Substitutions in a Minibinder Against a Haloacid Dehalogenase-Like Hydrolase

The binder covers a target surface that runs from a hydrophobic helical face, across polar loops, to an edge rich in arginine. This surface belongs to a haloacid dehalogenase-like hydrolase domain-containing protein from Pentapetalae, and the 84-residue minibinder meets it mainly through its first and third helices.

Target: MNENLNLKDSKHVNLKVLDFVFCYNATSKSAEDLCGFLNSRNIRRGLITRNVKSAVDLFHERFGVYFYSFFYVISPALSREFRPYKPDPAPLLHICSIWGVEPNEVMMIGDSLKDDVACGKRAGAVACLLDETGRYDSPKYANVEHKPDYKVSSLAQLHSLLESNFDLMP

Starting binder: PSKLDIFLFFKFFKLMDGGVESLEELEEKSDKIIDAISKIDPELAEELDPVFDEMEEYYEEYEYENEDGDYYEFDFDFYDDEDQ

Predicted complex (target, then binder):
């Protein structure tokens, strides 16, 4: 079996994640477990953020070594300088092009219906809403234009969702 | 870096990623986070000041580009109804 065939098998597992929006909890046991799981399945992680590049660079400078000892590298990272901004699908489509995958092979995970879920749905990706506070439980959000495909309340729940609902091959 | 450093940095990062109604709210909330950081890691707090200044410039641009849409959604903020 040649190297291209093995890479295709890895890259074409049901889910090639995605935008890991840093909502918080990067130091939690749940974040470590999730990233270890994703690493074990060769699932890549990218970042789409409205933060300026200097904020992203500062994160990598101050905390990148800390994360690299326990987590997979988050790359590519698209910051505020990339236009147009989310909820436009362009940044997610750009990452898909870099990874050589179709949008329906990735999951967009974020904590904003307006920005993150909308970006994912408009791109044709699987959209997962991470709602740690429960603010989107309000009936005000029952009829939003772009509904997430999944909603989770924690990184631990996201980890369980990925294990149970997706066929993620090593 | 301590876990508290990382936690406070991600609160700052999340605030800059959106979710405030005005530059005044952004300044107020970011000042509180940077003040908290300065008590445990003054070097990180100093590094965040120019990041905030740069982000402030983009936030003003963002307000001009998205004035109608973003305000409309925030006008349906649910705090007033829940308090009554």
């Amino acid at each position: 079996m040649n190297e291209n065939l093995n890479l295709k098998d890895s890259k074409h597992v049901n889910l090639k994640v995605l935008d890991f929006v840093f909502c918080y909890n990067a130091t939690s046991k749940s974040a470590e477990d999730l990233c270890g799981f994703l690493n074990s399945r060769n699932i890549r992680r990218g970042l789409i953020t409205r933060n300026v590049k200097s904020a992203v660079d500062l994160f990598h400078e101050r905390f990148g070594v800390y994360f690299y000892s326990f987590f997979y590298v988050i790359s590519p990272a698209l910051s505020r300088e990339f236009r147009p901004y989310k909820p436009d699908p362009a940044p997610l489509l750009h990452i898909c092009s870099i990874w050589g995958v179709e949008p329906n092979e990735v999951m967009m995970i974020g904590d904003s219906l307006k920005d993150d879920v909308a970006c994912g749905k408009r791109a044709g990706a699987v959209a997962c809403l991470l709602d740690e506070t429960g603010r989107y439980d309000s009936p005000k959000y029952a009829n939003v234009e772009h509904k997430p495909d999944y909603k989770v309340s924690s990184l631990a729940q996201l980890h369980s969702l990925l294990e149970s609902n997706f066929d993620l091959m090593p | 870096p301590s876990k508290l450093d990382i936690f406070l940095f991600f609160k700052f990062f999340k605030l800059m990623d959106g979710g405030v109604e005005s530059l005044e709210e952004l300044e107020e909330k970011s000042d509180k986070i940077i003040d908290a950081i300065s008590k445990i890691d003054p070097e990180l707090a100093e590094e965040l000041d120019p990041v905030f200044d740069e982000m402030e410039e983009y936030y003003e641009e963002y307000e001009y580009e998205n004035e109608d849409g973003d305000y409309y959604e925030f006008d349906f903020d649910f705090y007033d109804d829940e308090d009554q």

Nothing here is measured in a laboratory: the structures are computed, and each effect is judged from the modelled interface. Residues belong to the binder unless marked as the target's.

1. The first candidate is D17->Q/D41->M/E61->L/F78->R. D17, D41 and E61 form salt bridges with target K86, R62 and R83 respectively, while F78 makes no lasting contact. The predicted loss is large, and the model cannot place the binder reliably. Removing three acids that face basic residues is a plausible cause.

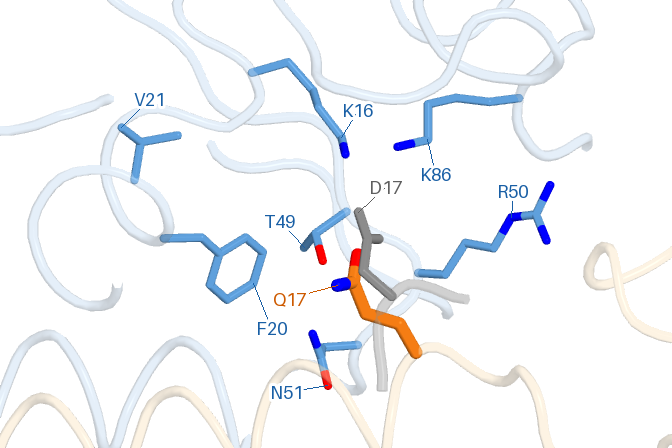
D17->Q with target T49, R50, N51 and K86, showing the old side chain in gray, the new in orange and target residues in blue. In every panel, a dashed line is a polar contact in that particular model; the text counts only contacts that most of the models share.

2. D41->Y/E65->Y replaces acids paired with target R62 and R83. By the model, this candidate is less likely to bind. Y41 hydrogen-bonds to target R62, but Y65 finds no partner, and the binder shifts, losing contact with target T27. Tyrosine seems a poor replacement for charge pairing at one or both sites.

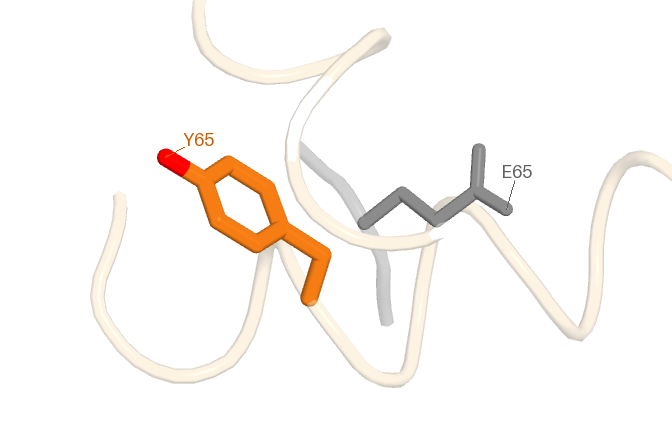
E65->Y, with the old binder laid onto the new pose and no target residue near enough to draw.

3. In K3->R/F13->M/L44->A/F78->Q, three original residues touch the target: K3 at target T27, F13 at target T49, N51, A55 and V56, and L44 at target L58 and R62. The set is predicted to weaken binding. R3 adds a salt bridge to target E32 and M13 lies against target F20, N51 and F59, but in the shifted complex A44 misses target L58 and D17 loses its bridge to target K86. These losses may outweigh the additions.

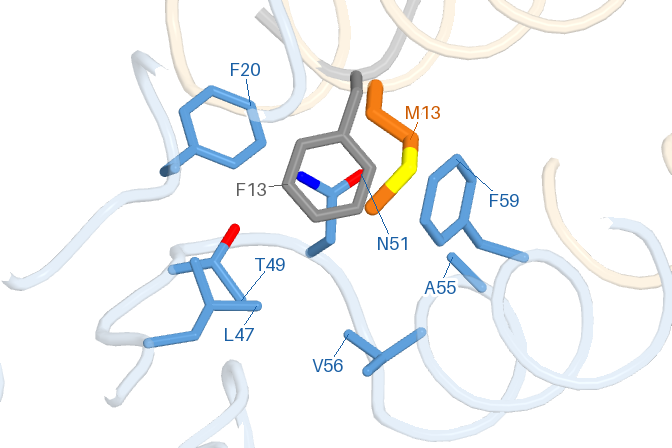
F13->M with target F20, N51, V56 and F59.

4. Y58->D/Y59->E/F76->E/D77->Q alters helices 3 and 4. Y58 rests on target V52 and R80, Y59 grazes that arginine, and the other two lack stable contacts. Binding is predicted to weaken greatly, and no dependable arrangement emerges. Exchanging three aromatic residues for acids may destabilize an already acidic binder.

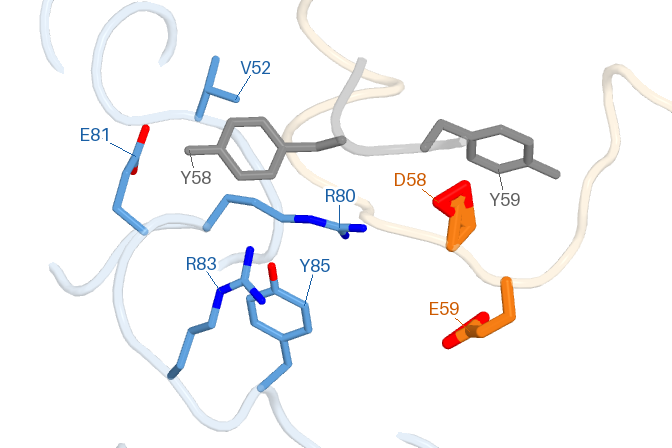
Y58->D/Y59->E laid onto the earlier design's pose, with target V52, R80, E81 and R83.

5. I6->R/E54->W changes I6, which lies against target T27, F63 and Y66, and E54, which touches target V52 and hydrogen-bonds to target S54. The result is a predicted loss. The binder moves, with R6 meeting target Y24, F63 and F67 and W54 only brushing target V52. A charge in that aromatic patch may be costly, as may the bulk of tryptophan.

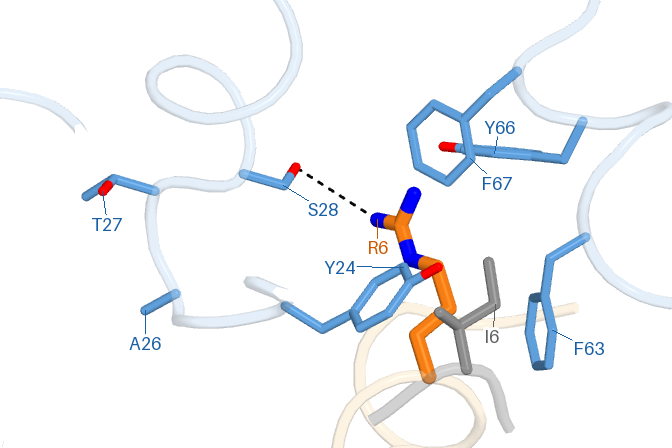
I6->R with target Y24, T27, F63, Y66 and F67.

6. K3->R/V51->L/M55->L/F76->N includes two substitutions in helix 3, where V51 sits against target S54 and A55 and M55 against target N51, V52 and R80. K3 touches target T27, and F76 has no regular partner. The model finds this candidate far less likely to bind and gives it no trustworthy placement. Leucine may fit poorly at 51 or 55, but there are no contacts to confirm this.

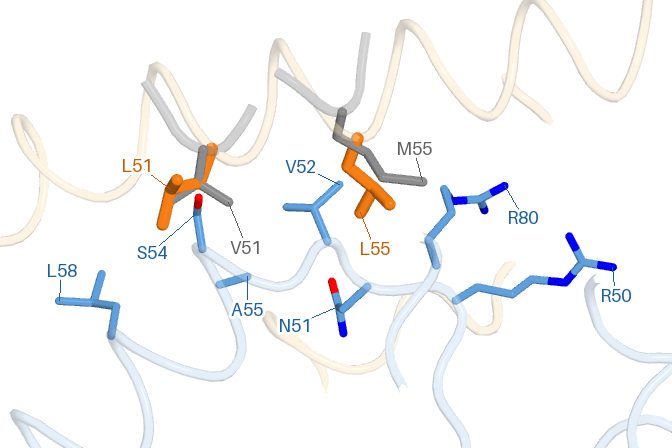
V51->L/M55->L with target N51, V52, S54, A55 and R80.

7. D17->H/D41->E/E47->I/E61->D changes four salt-bridging residues. D17 pairs with target K86 and hydrogen-bonds to target T49 and R50, D41 and E47 share target R62, and E61 faces target R83. A large predicted loss follows, leaving the binder's position uncertain. Losing the charges at 17 and 47 is a likely contributor, though the altered reach of the other two acids could also matter.

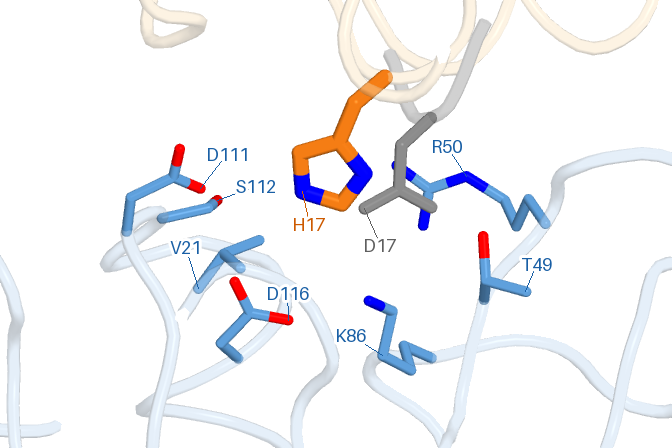
D17->H with target T49, R50, K86 and D111.

8. E54->K reverses a charge near target E81, on a residue that contacts target V52 and S54. Predicted binding is essentially unchanged, so the starting design remains the best design so far. K54 still touches target V52, but the hydrogen bond to target S54 disappears and the binder shifts. Either that bond matters little, or relief of charge repulsion offsets its loss.

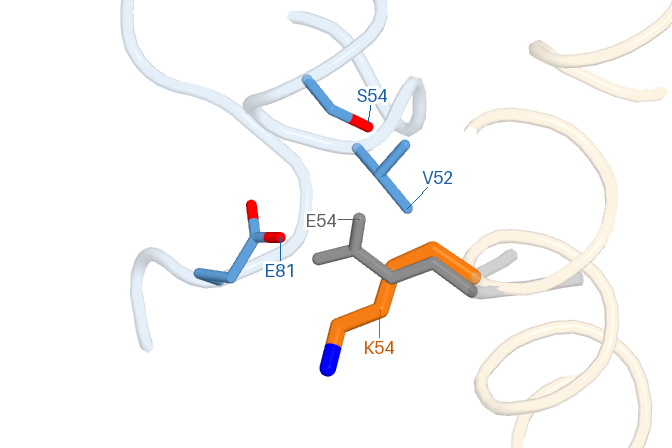
E54->K with target V52, S54 and E81.

9. M55->Q puts an amide in place of the methionine lying against target N51, V52 and R80. The substitution is predicted to strengthen binding and is carried forward. Q55 hydrogen-bonds to target N51 and the backbone of target V52, while M16 gains contact with target R50 and N51. Glutamine probably suits this loop because it fills similar space while satisfying polar groups.

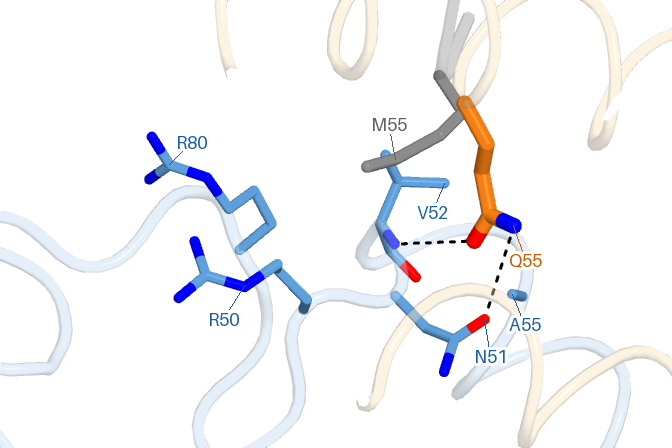
M55->Q with target N51, V52 and R80.

10. D5->A/F13->M/K14->R/Y58->A is built on the Q55 design. Beforehand, D5 touches target F63, F13 sits by target N51 and V56, K14 skims target V21, Y24 and D111, and Y58 leans on target R80. The candidate is more likely to bind, by the model, and becomes the best design so far. R14 lies along target Y24 and forms salt bridges with target D111 and E132, M13 retains target N51 and V56, and A58 hydrogen-bonds to target R80 through backbone. Arginine's broad charged group may explain the gain, although no substitution is isolated.

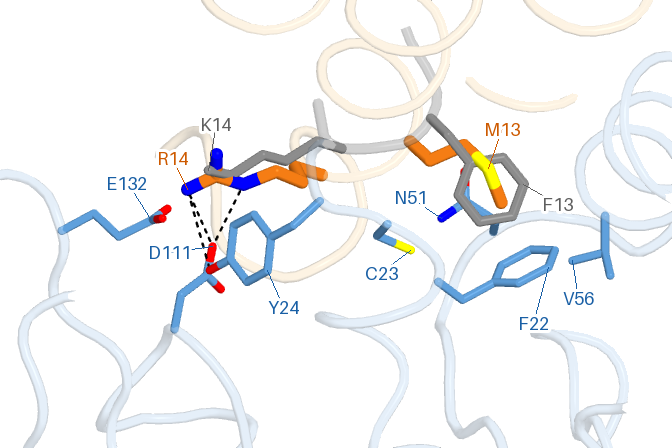
F13->M/K14->R with target Y24, N51, V56, D111 and E132.

11. E21->H/V51->A changes a loop residue with no persistent contact and the valine facing target S54 and A55. The model predicts weaker binding. H21 scarcely reaches target R135 and A51 keeps both neighbours, but the binder repositions, taking P1 and I6 off target F63. Valine's size may help set how the helices sit.

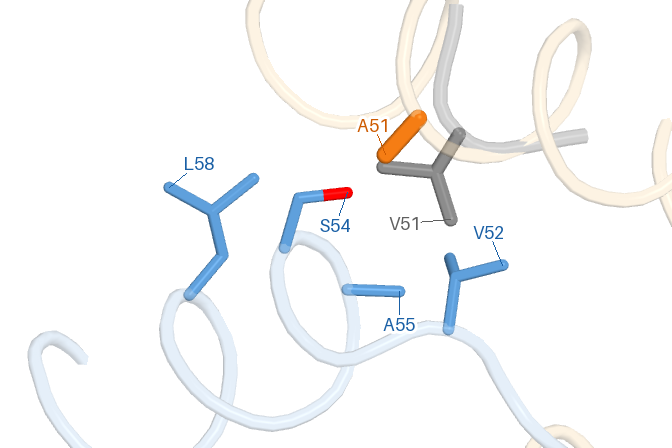
V51->A with target V52, S54, A55 and L58.

12. R14->M/M16->L replaces the arginine bridging target D111 and E132 and the methionine beside target R50 and N51. This brings a predicted loss. L16 reproduces the old contacts, whereas M14 loses both salt bridges and the contact with target Y24. The missing arginine is therefore the likelier cause.

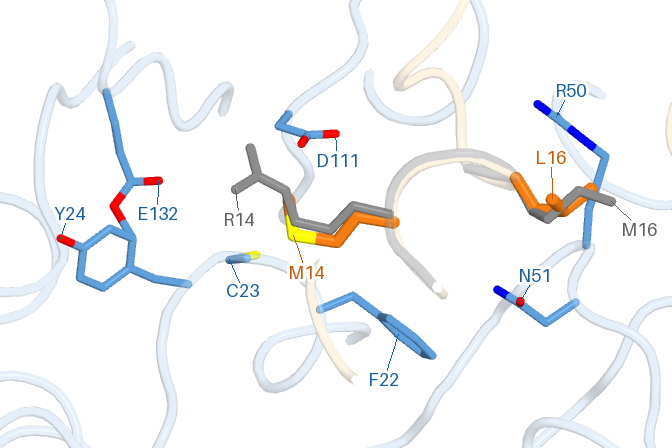
R14->M/M16->L with target Y24, R50, N51, D111 and E132.

13. F7->R/F10->E puts charges in place of two rings in helix 1: F7 touches target N25, and F10 touches target C23, Y24, A26 and F59. The pair gives a predicted gain, and both are kept. E10 stays against target Y24 and F59 and adds hydrogen bonds to the backbone of target N25 and A26, while R7 makes only glancing contact. A carboxylate can accept bonds from backbone amides as phenylalanine cannot, which may account for the gain, though R7 could contribute.

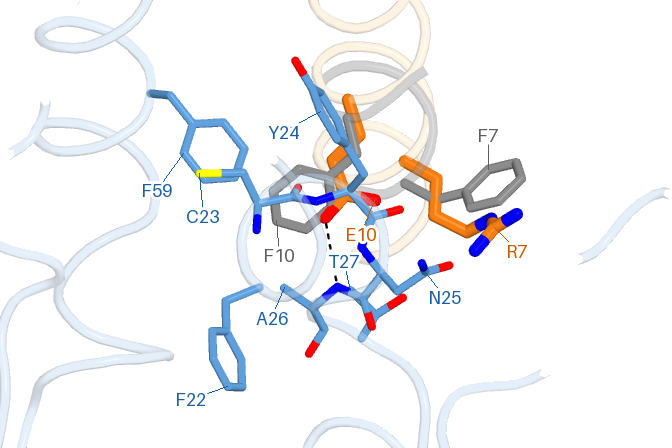
F7->R/F10->E with target Y24, N25, A26 and F59.

14. E10->D/M16->F/E61->L/Y62->L shortens the glutamate bonded to target N25 and A26. It also replaces M16 at target N51, E61 at target R80 and R83, and Y62 at target R50 and Y85. By the model, binding becomes much less likely. D10 loses the backbone hydrogen bonds, F16 makes only faint contacts, L61 loses both salt bridges, and L62 keeps only target Y85. Shorter reach and lost charge pairing probably add together.

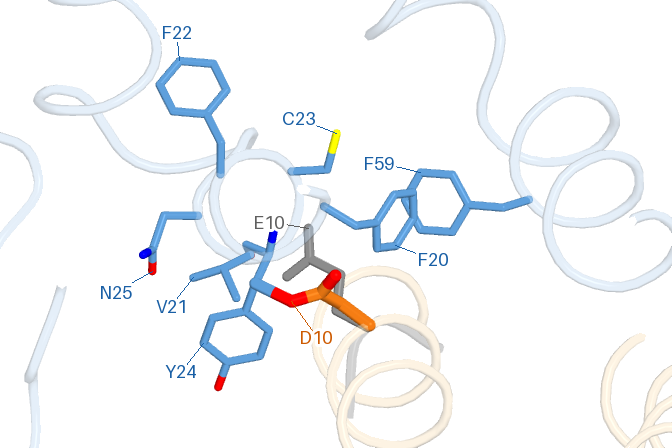
E10->D with target Y24, N25 and F59.

15. L48->A/E65->V alters a leucine resting on target L58 and a glutamate that pairs with target R83 and hydrogen-bonds to target Y85. Predicted binding falls sharply. A48 hardly reaches target L58, and V65 has no stable partner. Helix 3 appears to lose support at two separate points, whose shares cannot be distinguished.

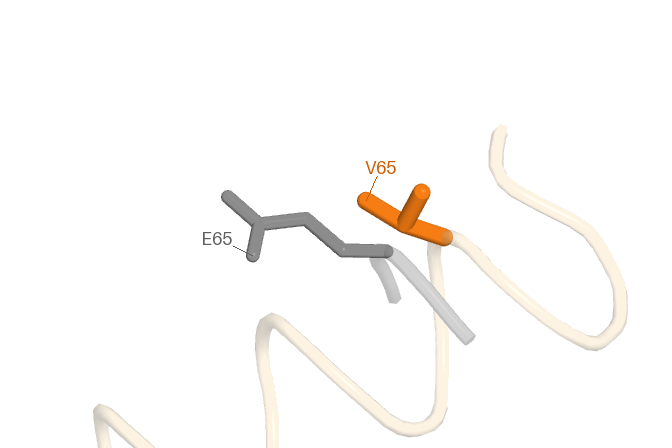
E65->V, with the old binder laid onto the new pose and no target residue within drawing distance.

The best design overall is candidate 13, which carries D5->A/F7->R/F10->E/F13->M/K14->R/M55->Q/Y58->A. Its interface is confidently modelled, and it is predicted to be far more likely to bind than the starting design.

Final binder: PSKLAIRLFEKFMRLMDGGVESLEELEEKSDKIIDAISKIDPELAEELDPVFDEQEEAYEEYEYENEDGDYYEFDFDFYDDEDQ

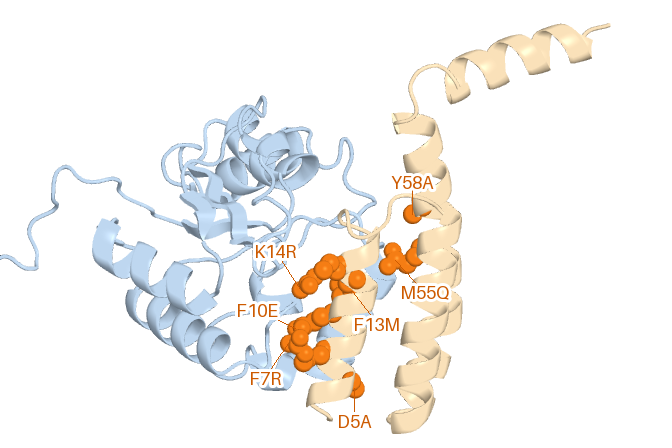
The final complex, with the target pale blue, the binder pale orange and side chains that differ from the start as orange spheres.

The predictions favor hydrophobic side chains where I6, F9, L44 and L48 cover target L58, F59 and F63, with valine at 51. Against the target's loops they favor hydrogen bonding: glutamine at 55 for target N51 and V52, the only gain isolated by a single substitution, and glutamate at 10 for the backbone of target N25 and A26. They also favor complementary charges, with R14 at target D111, D17 at target K86, D41 and E47 at target R62, and E61 and E65 at target R83. Position 54 tolerates lysine, and aromatic rings are not required at 7, 10, 13 or 58. Although the evidence comes from combined substitutions, the predictions argue against removing these charge pairs, placing a charge at 6, shortening E10, or trimming 44, 48 or 51 to alanine.